# Designing a minibinder for a MADF domain-containing protein

The target is a MADF domain-containing protein from Protostomia.

Target sequence: MAKKKEQLLHFIDAYRSLPELWDIECPSYSNRLKKAAAYDVLIEKLKPLEPDAVRDSVVKKINNLRSTFRKELKKVNDSKRSGAGSEDVYVPSLWYFNELMFLVDQETPDTSESTFAVDNENSQDSVSERTL

Starting binder: SAYERAVDRKAKKVLLRAYQMDFDEPLELTDEEISALKEYAERKKTKHPHLKQNIINFASDLQEVKDEKERKELEQDLKRVQKKFFKKNFQ

Predicted structure:
Amino acid sequence: MAKKKEQLLHFIDAYRSLPELWDIECPSYSNRLKKAAAYDVLIEKLKPLEPDAVRDSVVKKINNLRSTFRKELKKVNDSKRSGAGSEDVYVPSLWYFNELMFLVDQETPDTSESTFAVDNENSQDSVSERTL
Amino acid sequence: SAYERAVDRKAKKVLLRAYQMDFDEPLELTDEEISALKEYAERKKTKHPHLKQNIINFASDLQEVKDEKERKELEQDLKRVQKKFFKKNFQ
Repeated sequence: MAKKKEQLLHFIDAYRSLPELWDIECPSYSNRLKKAAAYDVLIEKLKPLEPDAVRDSVVKKINNLRSTFRKELKKVNDSKRSGAGSEDVYVPSLWYFNELMFLVDQETPDTSESTFAVDNENSQDSVSERTL
Repeated sequence: SAYERAVDRKAKKVLLRAYQMDFDEPLELTDEEISALKEYAERKKTKHPHLKQNIINFASDLQEVKDEKERKELEQDLKRVQKKFFKKNFQ
């Protein structure tokens, strides 16, 4: 049990060190060669937990980690909006939550409600679009 | 031009659709939608050049990919970039 937790933390540490797999503003995020090399690293890091790990195993593990983190993060963020003070903020029950905080900007839920109902323009980026 | 306005309308609909999806929902793009997104991104001026370039690169890869599993991985990565691009440029 403790050995499997340690192995998962080692996997998460490796994932964090490979921004081409999670940092969508990084130029490497769309670089297929760098991503392939990064997946090869994570395959080896996953094998202690899943001896038959292949690339698809890593993809599934990452998706699960991100989804689980996102759900927990939503609970924290929702509690901040509803509380009058910090005593009411949800404390994450996910034991590896802090190790995934490097994903916070990627996994914050979006408010989907209104921006496109207003014209697509904004004051600085819309000059060329106005000529359309 | 009327052509570019039509392309831009299609691309903006694709961006909005991705923005409104849950992170776990599959984004499935037609060839026409991929082309529109790429053309729009190539012309869009933005303070976020890496997000723009990542959209262009993923769209280019999607135009050439033949393996269905690889296509789905590219679409998932592109969805994440689309959501952030929309947030940064339209909110």

Every structure and outcome here is a computational prediction, and none comes from an experiment.

## Trial 1: K10R and F58M

Do K10R and F58M help or harm binding?

Prediction: They help, and this design becomes the incumbent. Binder position 10, in helix 1, has no steady contact either way. In helix 3, Met58 lies against the target's Tyr29 and Ser30, as Phe58 did. The pose shifts, and the binder's Arg80 and Lys87 gain salt bridges to the target's Glu107 and Glu113. Flexible methionine may fit more easily, but neither change is tested alone.

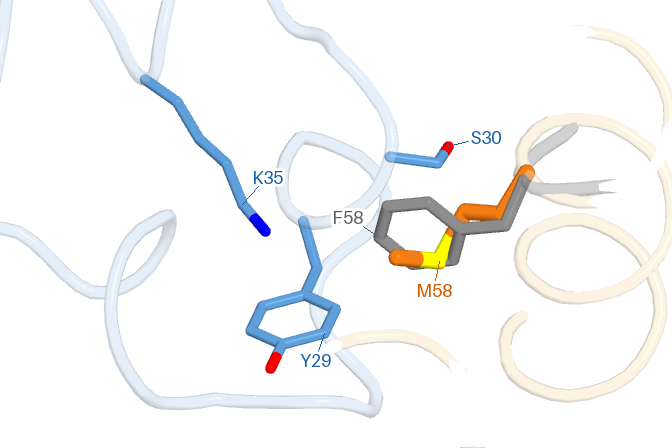
F58M beside the target's Tyr29, Ser30 and Lys35, with the overlaid old side chain gray, the new one orange and target residues blue. Throughout, dashed lines are the polar contacts of just the one model drawn; the discussion ignores those that don't recur across predictions.

## Trial 2: D77L and K84Y

Would you expect D77L and K84Y to destabilise the complex?

Prediction: Yes, it is likely less stable, so the incumbent stays. Both sit in helix 4. Leucine gives up Asp77's salt bridge to the target's Lys35 and only grazes its Tyr29. Tyr84 hydrogen-bonds to the target's Glu25 and Asp105 but loses lysine's charge pairing with the latter. The new bonds apparently cannot repay the lost ones.

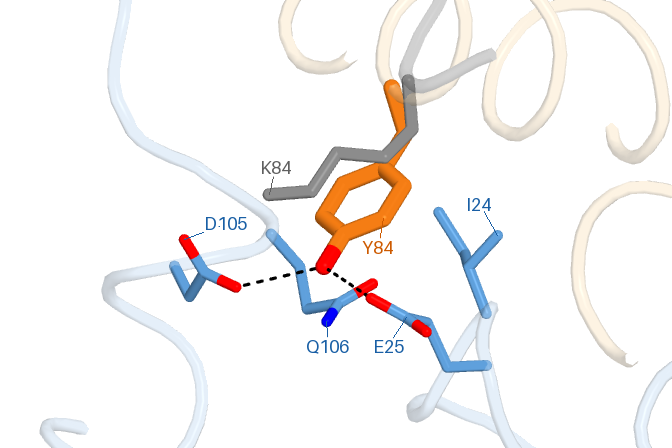
K84Y with the target's Ile24, Glu25, Asp105 and Gln106.

## Trial 3: D77I and K88H

What do D77I and K88H mean for target engagement?

Prediction: Probably far weaker engagement than the incumbent's. Ile77 keeps contact with the target's Tyr29 but cannot pair with its Lys35. Position 88, in helix 4, merely brushes the target's Glu25 before and after. Both hydrophobic replacements of Asp77 accompany losses, suggesting that its charge matters.

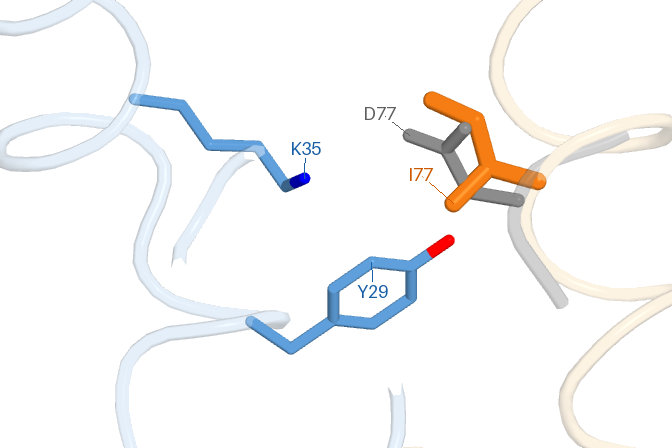
D77I with the target's Tyr29 and Lys35.

## Trial 4: R80W and K84I

Suppose R80W and K84I enter helix 4. What happens to binding?

Prediction: It probably weakens. Trp80 rests against the target's Arg66 and Gln106, removing a positive charge near Arg66 and Arg70 but also the bridge to Glu107. Ile84 still meets the target's Ile24 but loses the bonds to Asp105. The pose shifts, and hydrophobic contact seems a poor substitute for these charge pairs.

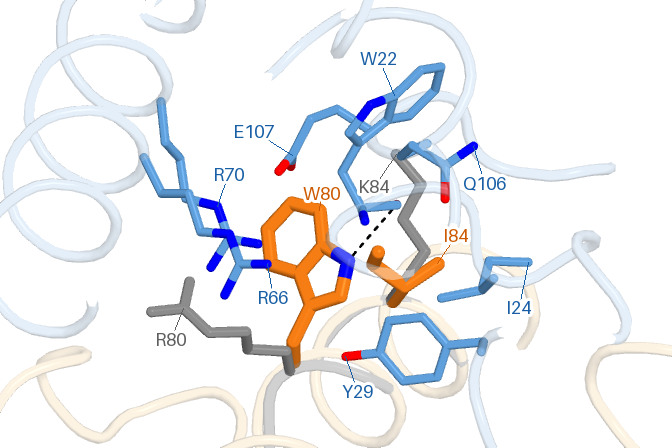
R80W and K84I, overlaid on the old binder, near the target's Ile24, Arg66, Gln106 and Glu107.

## Trial 5: M58E and K88R

Do M58E and K88R help or harm?

Prediction: They harm binding badly. Arg88 gains a salt bridge to the target's Glu25, while Glu58 keeps methionine's neighbours, the target's Tyr29 and Ser30. Holding a carboxylate against that ring without a positive partner may cost more than the new bridge returns.

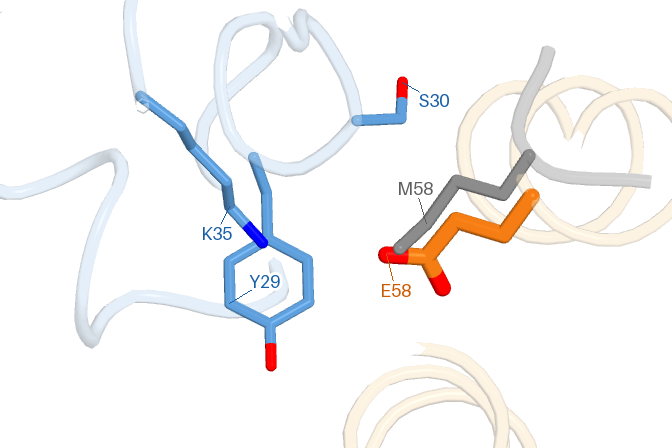
M58E with the target's Tyr29, Ser30 and Lys35.

## Trial 6: L51F and V81I

Would L51F and V81I destabilise the complex?

Prediction: Yes, likely by a large margin. Phe51 in helix 3 still touches the target's Ile24 and Glu25, and Ile81 in helix 4 its Ile24 and Tyr29. Yet the pose shifts, and the binder's Lys69 loses its bridge to the target's Asp56. Both side chains grow, so crowding is plausible, though unchanged partners explain little.

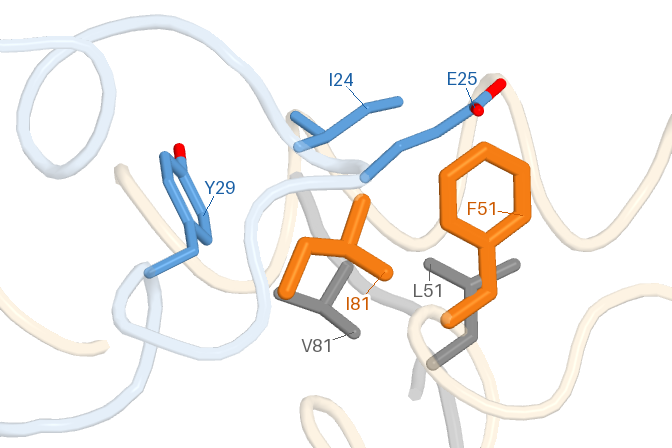
V81I and L51F with the target's Ile24, Glu25 and Tyr29.

## Trial 7: D24Q and N54V

How do D24Q and N54V affect engagement?

Prediction: Engagement is probably weaker. In a binder loop, Gln24 trades aspartate's salt bridge to the target's Arg70 for a hydrogen bond to its Ser67. In helix 3, Asn54 bonds to the target's Ser30 and the backbone of Ile24 and Cys26. Valine's side chain can do none of this, and the pose shifts. Either loss could be responsible.

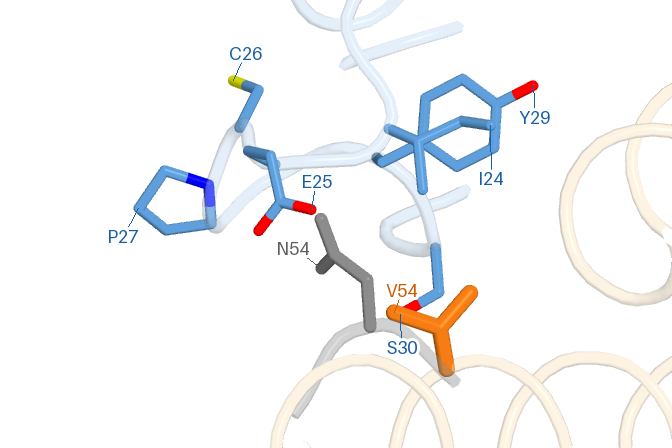
N54V beside the target's loop from Ile24 to Ser30.

## Trial 8: R80T and Q91M

If R80T and Q91M are introduced, what happens to binding?

Prediction: It probably weakens. Short Thr80 touches the target's Ile24 instead of Arg66 and forfeits the Glu107 bridge. The binder's terminal residue, 91, makes only glancing contact in either form, and the pose shifts. As with tryptophan, losing arginine's charge pair may outweigh any relief from repulsion.

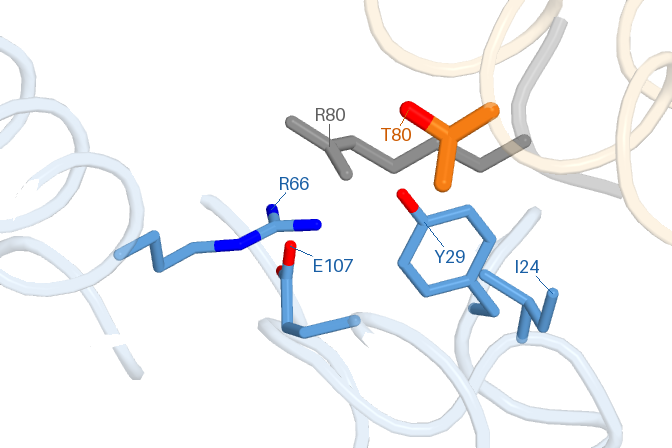
R80T with the target's Ile24, Tyr29, Arg66 and Glu107.

## Trial 9: Y19N and N57H

Are Y19N and N57H a help or a harm?

Prediction: A harm. In helix 1, Tyr19 leans on the target's Asp110, whereas Asn19 finds no steady partner. In helix 3, His57 keeps asparagine's hydrogen bond to the target's Ser30 but loses the close packing. The pose shifts, and the reduced contact may explain the decline.

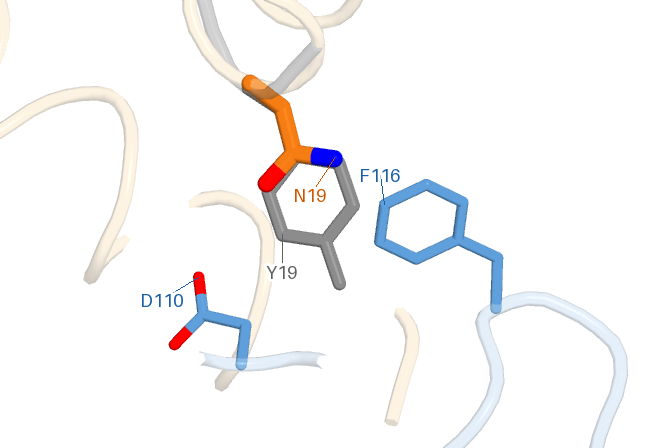
Y19N, overlaid on the old binder, near the target's Asp110 and Phe116.

## Trial 10: Y19F and F23L

Would you expect Y19F and F23L to destabilise the complex?

Prediction: No, stability likely stays about the same, and the incumbent is kept. Phe19 reaches the target's Thr111 and Phe116 as well as Asp110. In the binder's loop, Leu23 keeps phenylalanine's contact with the target's Arg70 but not Glu107. Gain and loss may cancel, and Tyr19's hydroxyl looks dispensable.

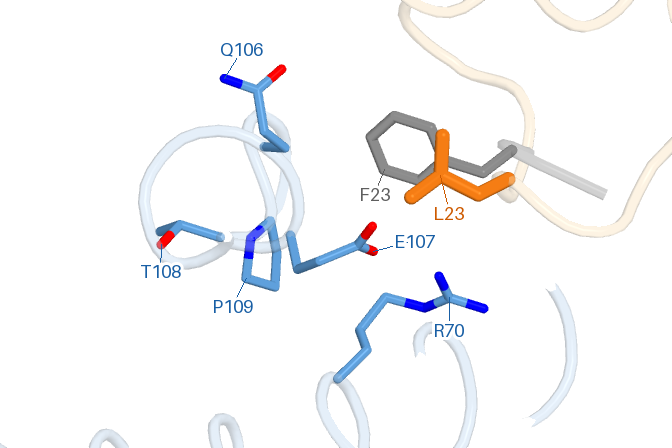
F23L with the target's Arg70, Glu107 and Pro109.

## Trial 11: M58S and V81T

What is the consequence of M58S and V81T for engagement?

Prediction: Probably much weaker engagement. Ser58 loses the target's Tyr29 and scarcely reaches its Ser30. Thr81, valine's polar counterpart, only skims the target's Ile24 and Tyr29. Together they likely strip hydrophobic cover from that tyrosine.

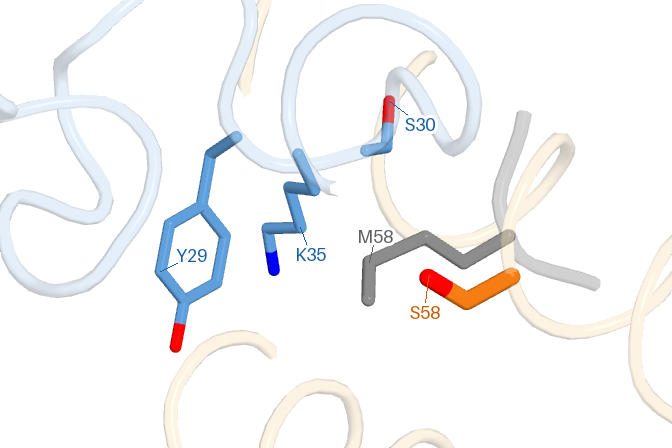
M58S with the target's Tyr29, Ser30 and Lys35.

## Trial 12: Y19H and D61E

Suppose the binder takes Y19H and D61E. How does binding respond?

Prediction: It probably weakens. His19 adds a hydrogen bond to the target's Asp110, and Glu61 in helix 3 preserves aspartate's bridge to its Arg32. These local contacts do not explain the decline, although the binder's Arg80 and Lys87 lose their bridges to the target's Glu107 and Glu113.

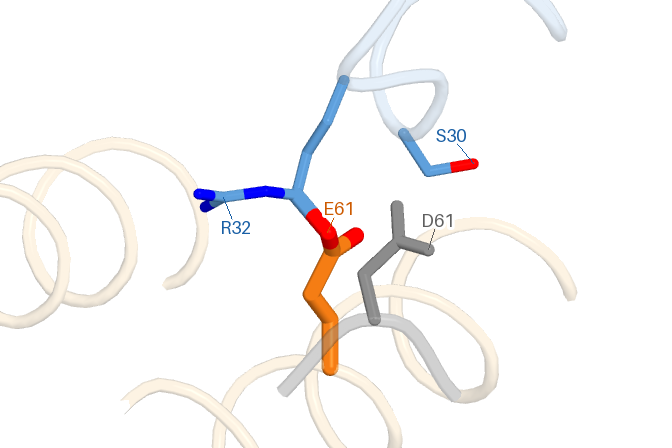
D61E with the target's Ser30 and Arg32.

## Trial 13: E73A and V81T

Do E73A and V81T help or harm?

Prediction: They do considerable harm. In helix 4, alanine removes Glu73's bridge to the target's Arg55, along with its unfavourable closeness to Asp56. Thr81 again hardly meets the target's Ile24 and Tyr29, and the pose shifts. Two large losses now share V81T, making it a suspect, though never an isolated one.

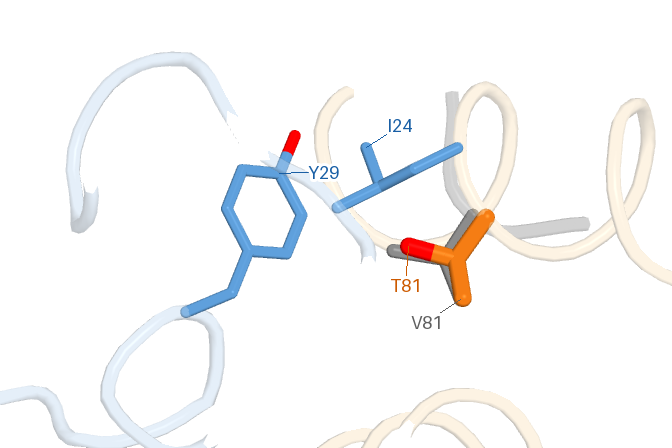
V81T with the target's Ile24 and Tyr29.

## Trial 14: M58I and E70S

Would M58I and E70S make the complex less stable?

Prediction: Yes, likely so. Ile58 retains contact with the target's Tyr29 and Ser30. Ser70, in helix 4, drops glutamate's bridge to the target's Arg32, and in the shifted pose the binder's Asp61 loses its bridge too. Leaving that arginine without these partners may be the cost, though isoleucine's branching could contribute.

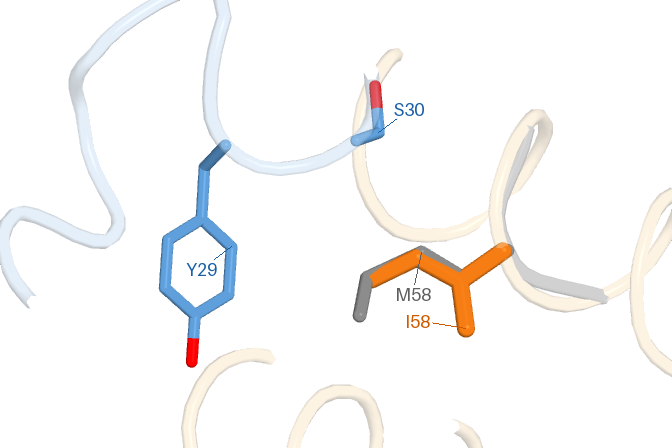
M58I, overlaid on the old binder, beside the target's Tyr29 and Ser30.

## Trial 15: K13R and N54H

What follows for engagement from K13R and N54H?

Prediction: Probably stronger engagement, and this design becomes the incumbent. Position 13, in helix 1, has no steady contact either way. His54 keeps all of asparagine's hydrogen bonds and adds packing against the target's Pro27 and Tyr29. As the pose shifts, the binder's His50 bonds to the target's Glu25, while its Leu51 loses contact. A ring that both bonds and packs plausibly suits this loop, though K13R may contribute.

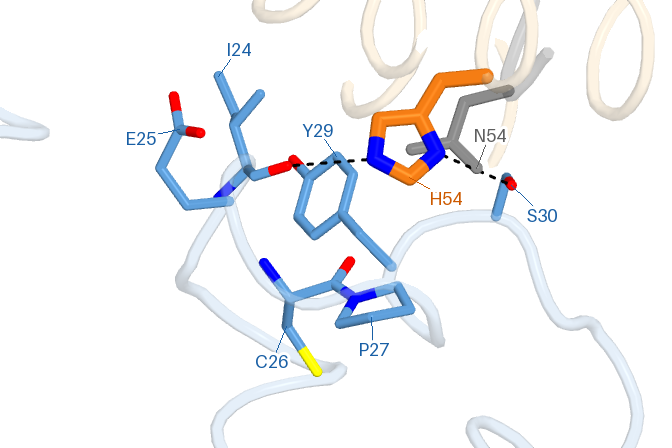
N54H beside the target's loop from Ile24 to Ser30.

## Trial 16: D24E and K84Y

Suppose D24E and K84Y are introduced. What becomes of binding?

Prediction: It probably weakens relative to the new incumbent. Glu24 keeps the bridge to the target's Arg70 and adds a bond to its Ser67. Lys84, now paired with the target's Asp110, becomes a tyrosine facing its Ile24 and Glu25. The pose shifts and the binder's Lys87 also loses Asp110, again suggesting that charge matters at 84.

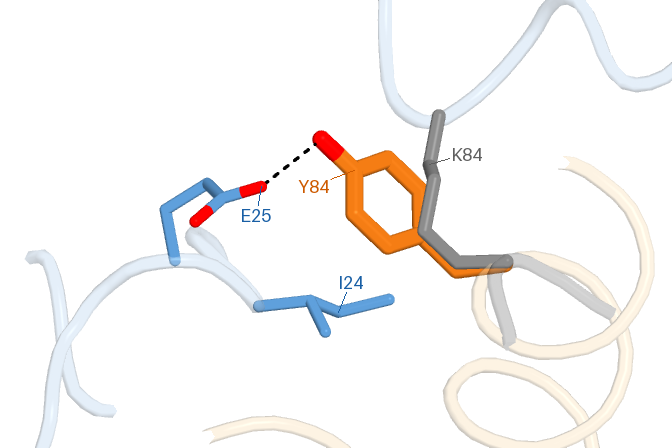
K84Y, overlaid on the old binder, with the target's Ile24 and Glu25.

## Trial 17: V81N and F86R

Do V81N and F86R help or harm binding?

Prediction: They harm it severely. In the incumbent's helix 4, Val81 meets the target's Tyr29 and Phe86 its Phe116. The variant cannot be placed on the target with confidence, so its contacts are unknown. Polar replacements plausibly undo both hydrophobic contacts.

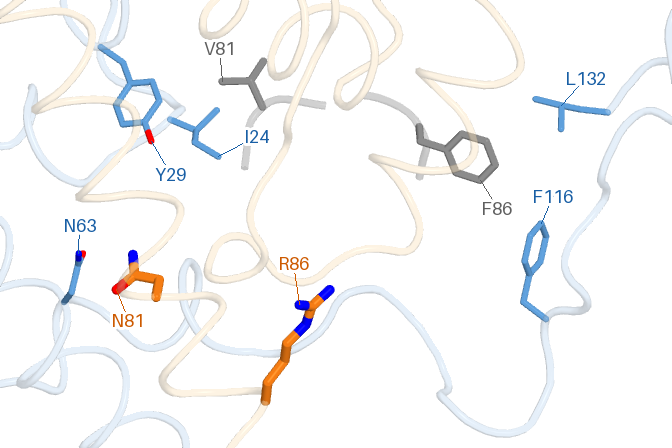
V81N and F86R, laid onto the incumbent's pose, near the target's Ile24, Tyr29 and Phe116.

## What this target wants from a binder

The best design comes from trial 15 and carries K10R, K13R, N54H and F58M. It is predicted to bind far better than the start, with a confidently modelled interface.

Final binder: SAYERAVDRRAKRVLLRAYQMDFDEPLELTDEEISALKEYAERKKTKHPHLKQHIINMASDLQEVKDEKERKELEQDLKRVQKKFFKKNFQ

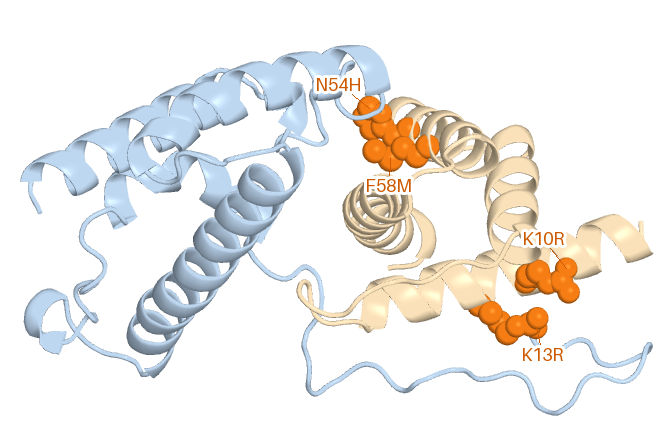
The final complex, with the target pale blue, the binder pale orange and side chains that differ from the start as orange spheres.

Because the changes come in pairs, preferences at single positions remain inferences. Around the target's Tyr29 and Ser30, the predictions favor a side chain that both hydrogen-bonds and packs at binder position 54, as histidine does, with flexible, nonpolar methionine at 58 and compact valine at 81. The binder's Leu16 and Phe86 cover the target's Phe116, and a large aromatic suits position 19.

The predictions also favor complementary charges. The binder's acidic Asp24, Glu70, Glu73 and Asp77 meet the target's Arg70, Arg32, Arg55 and Lys35, respectively. Its basic Arg80 pairs with the target's Glu107, and its Lys84 and Lys87 with Asp110.

They disfavor trading these charges for neutral side chains, placing polar residues at 58 or 81, enlarging 51 and 81 together, and removing the hydrogen bonds at 54.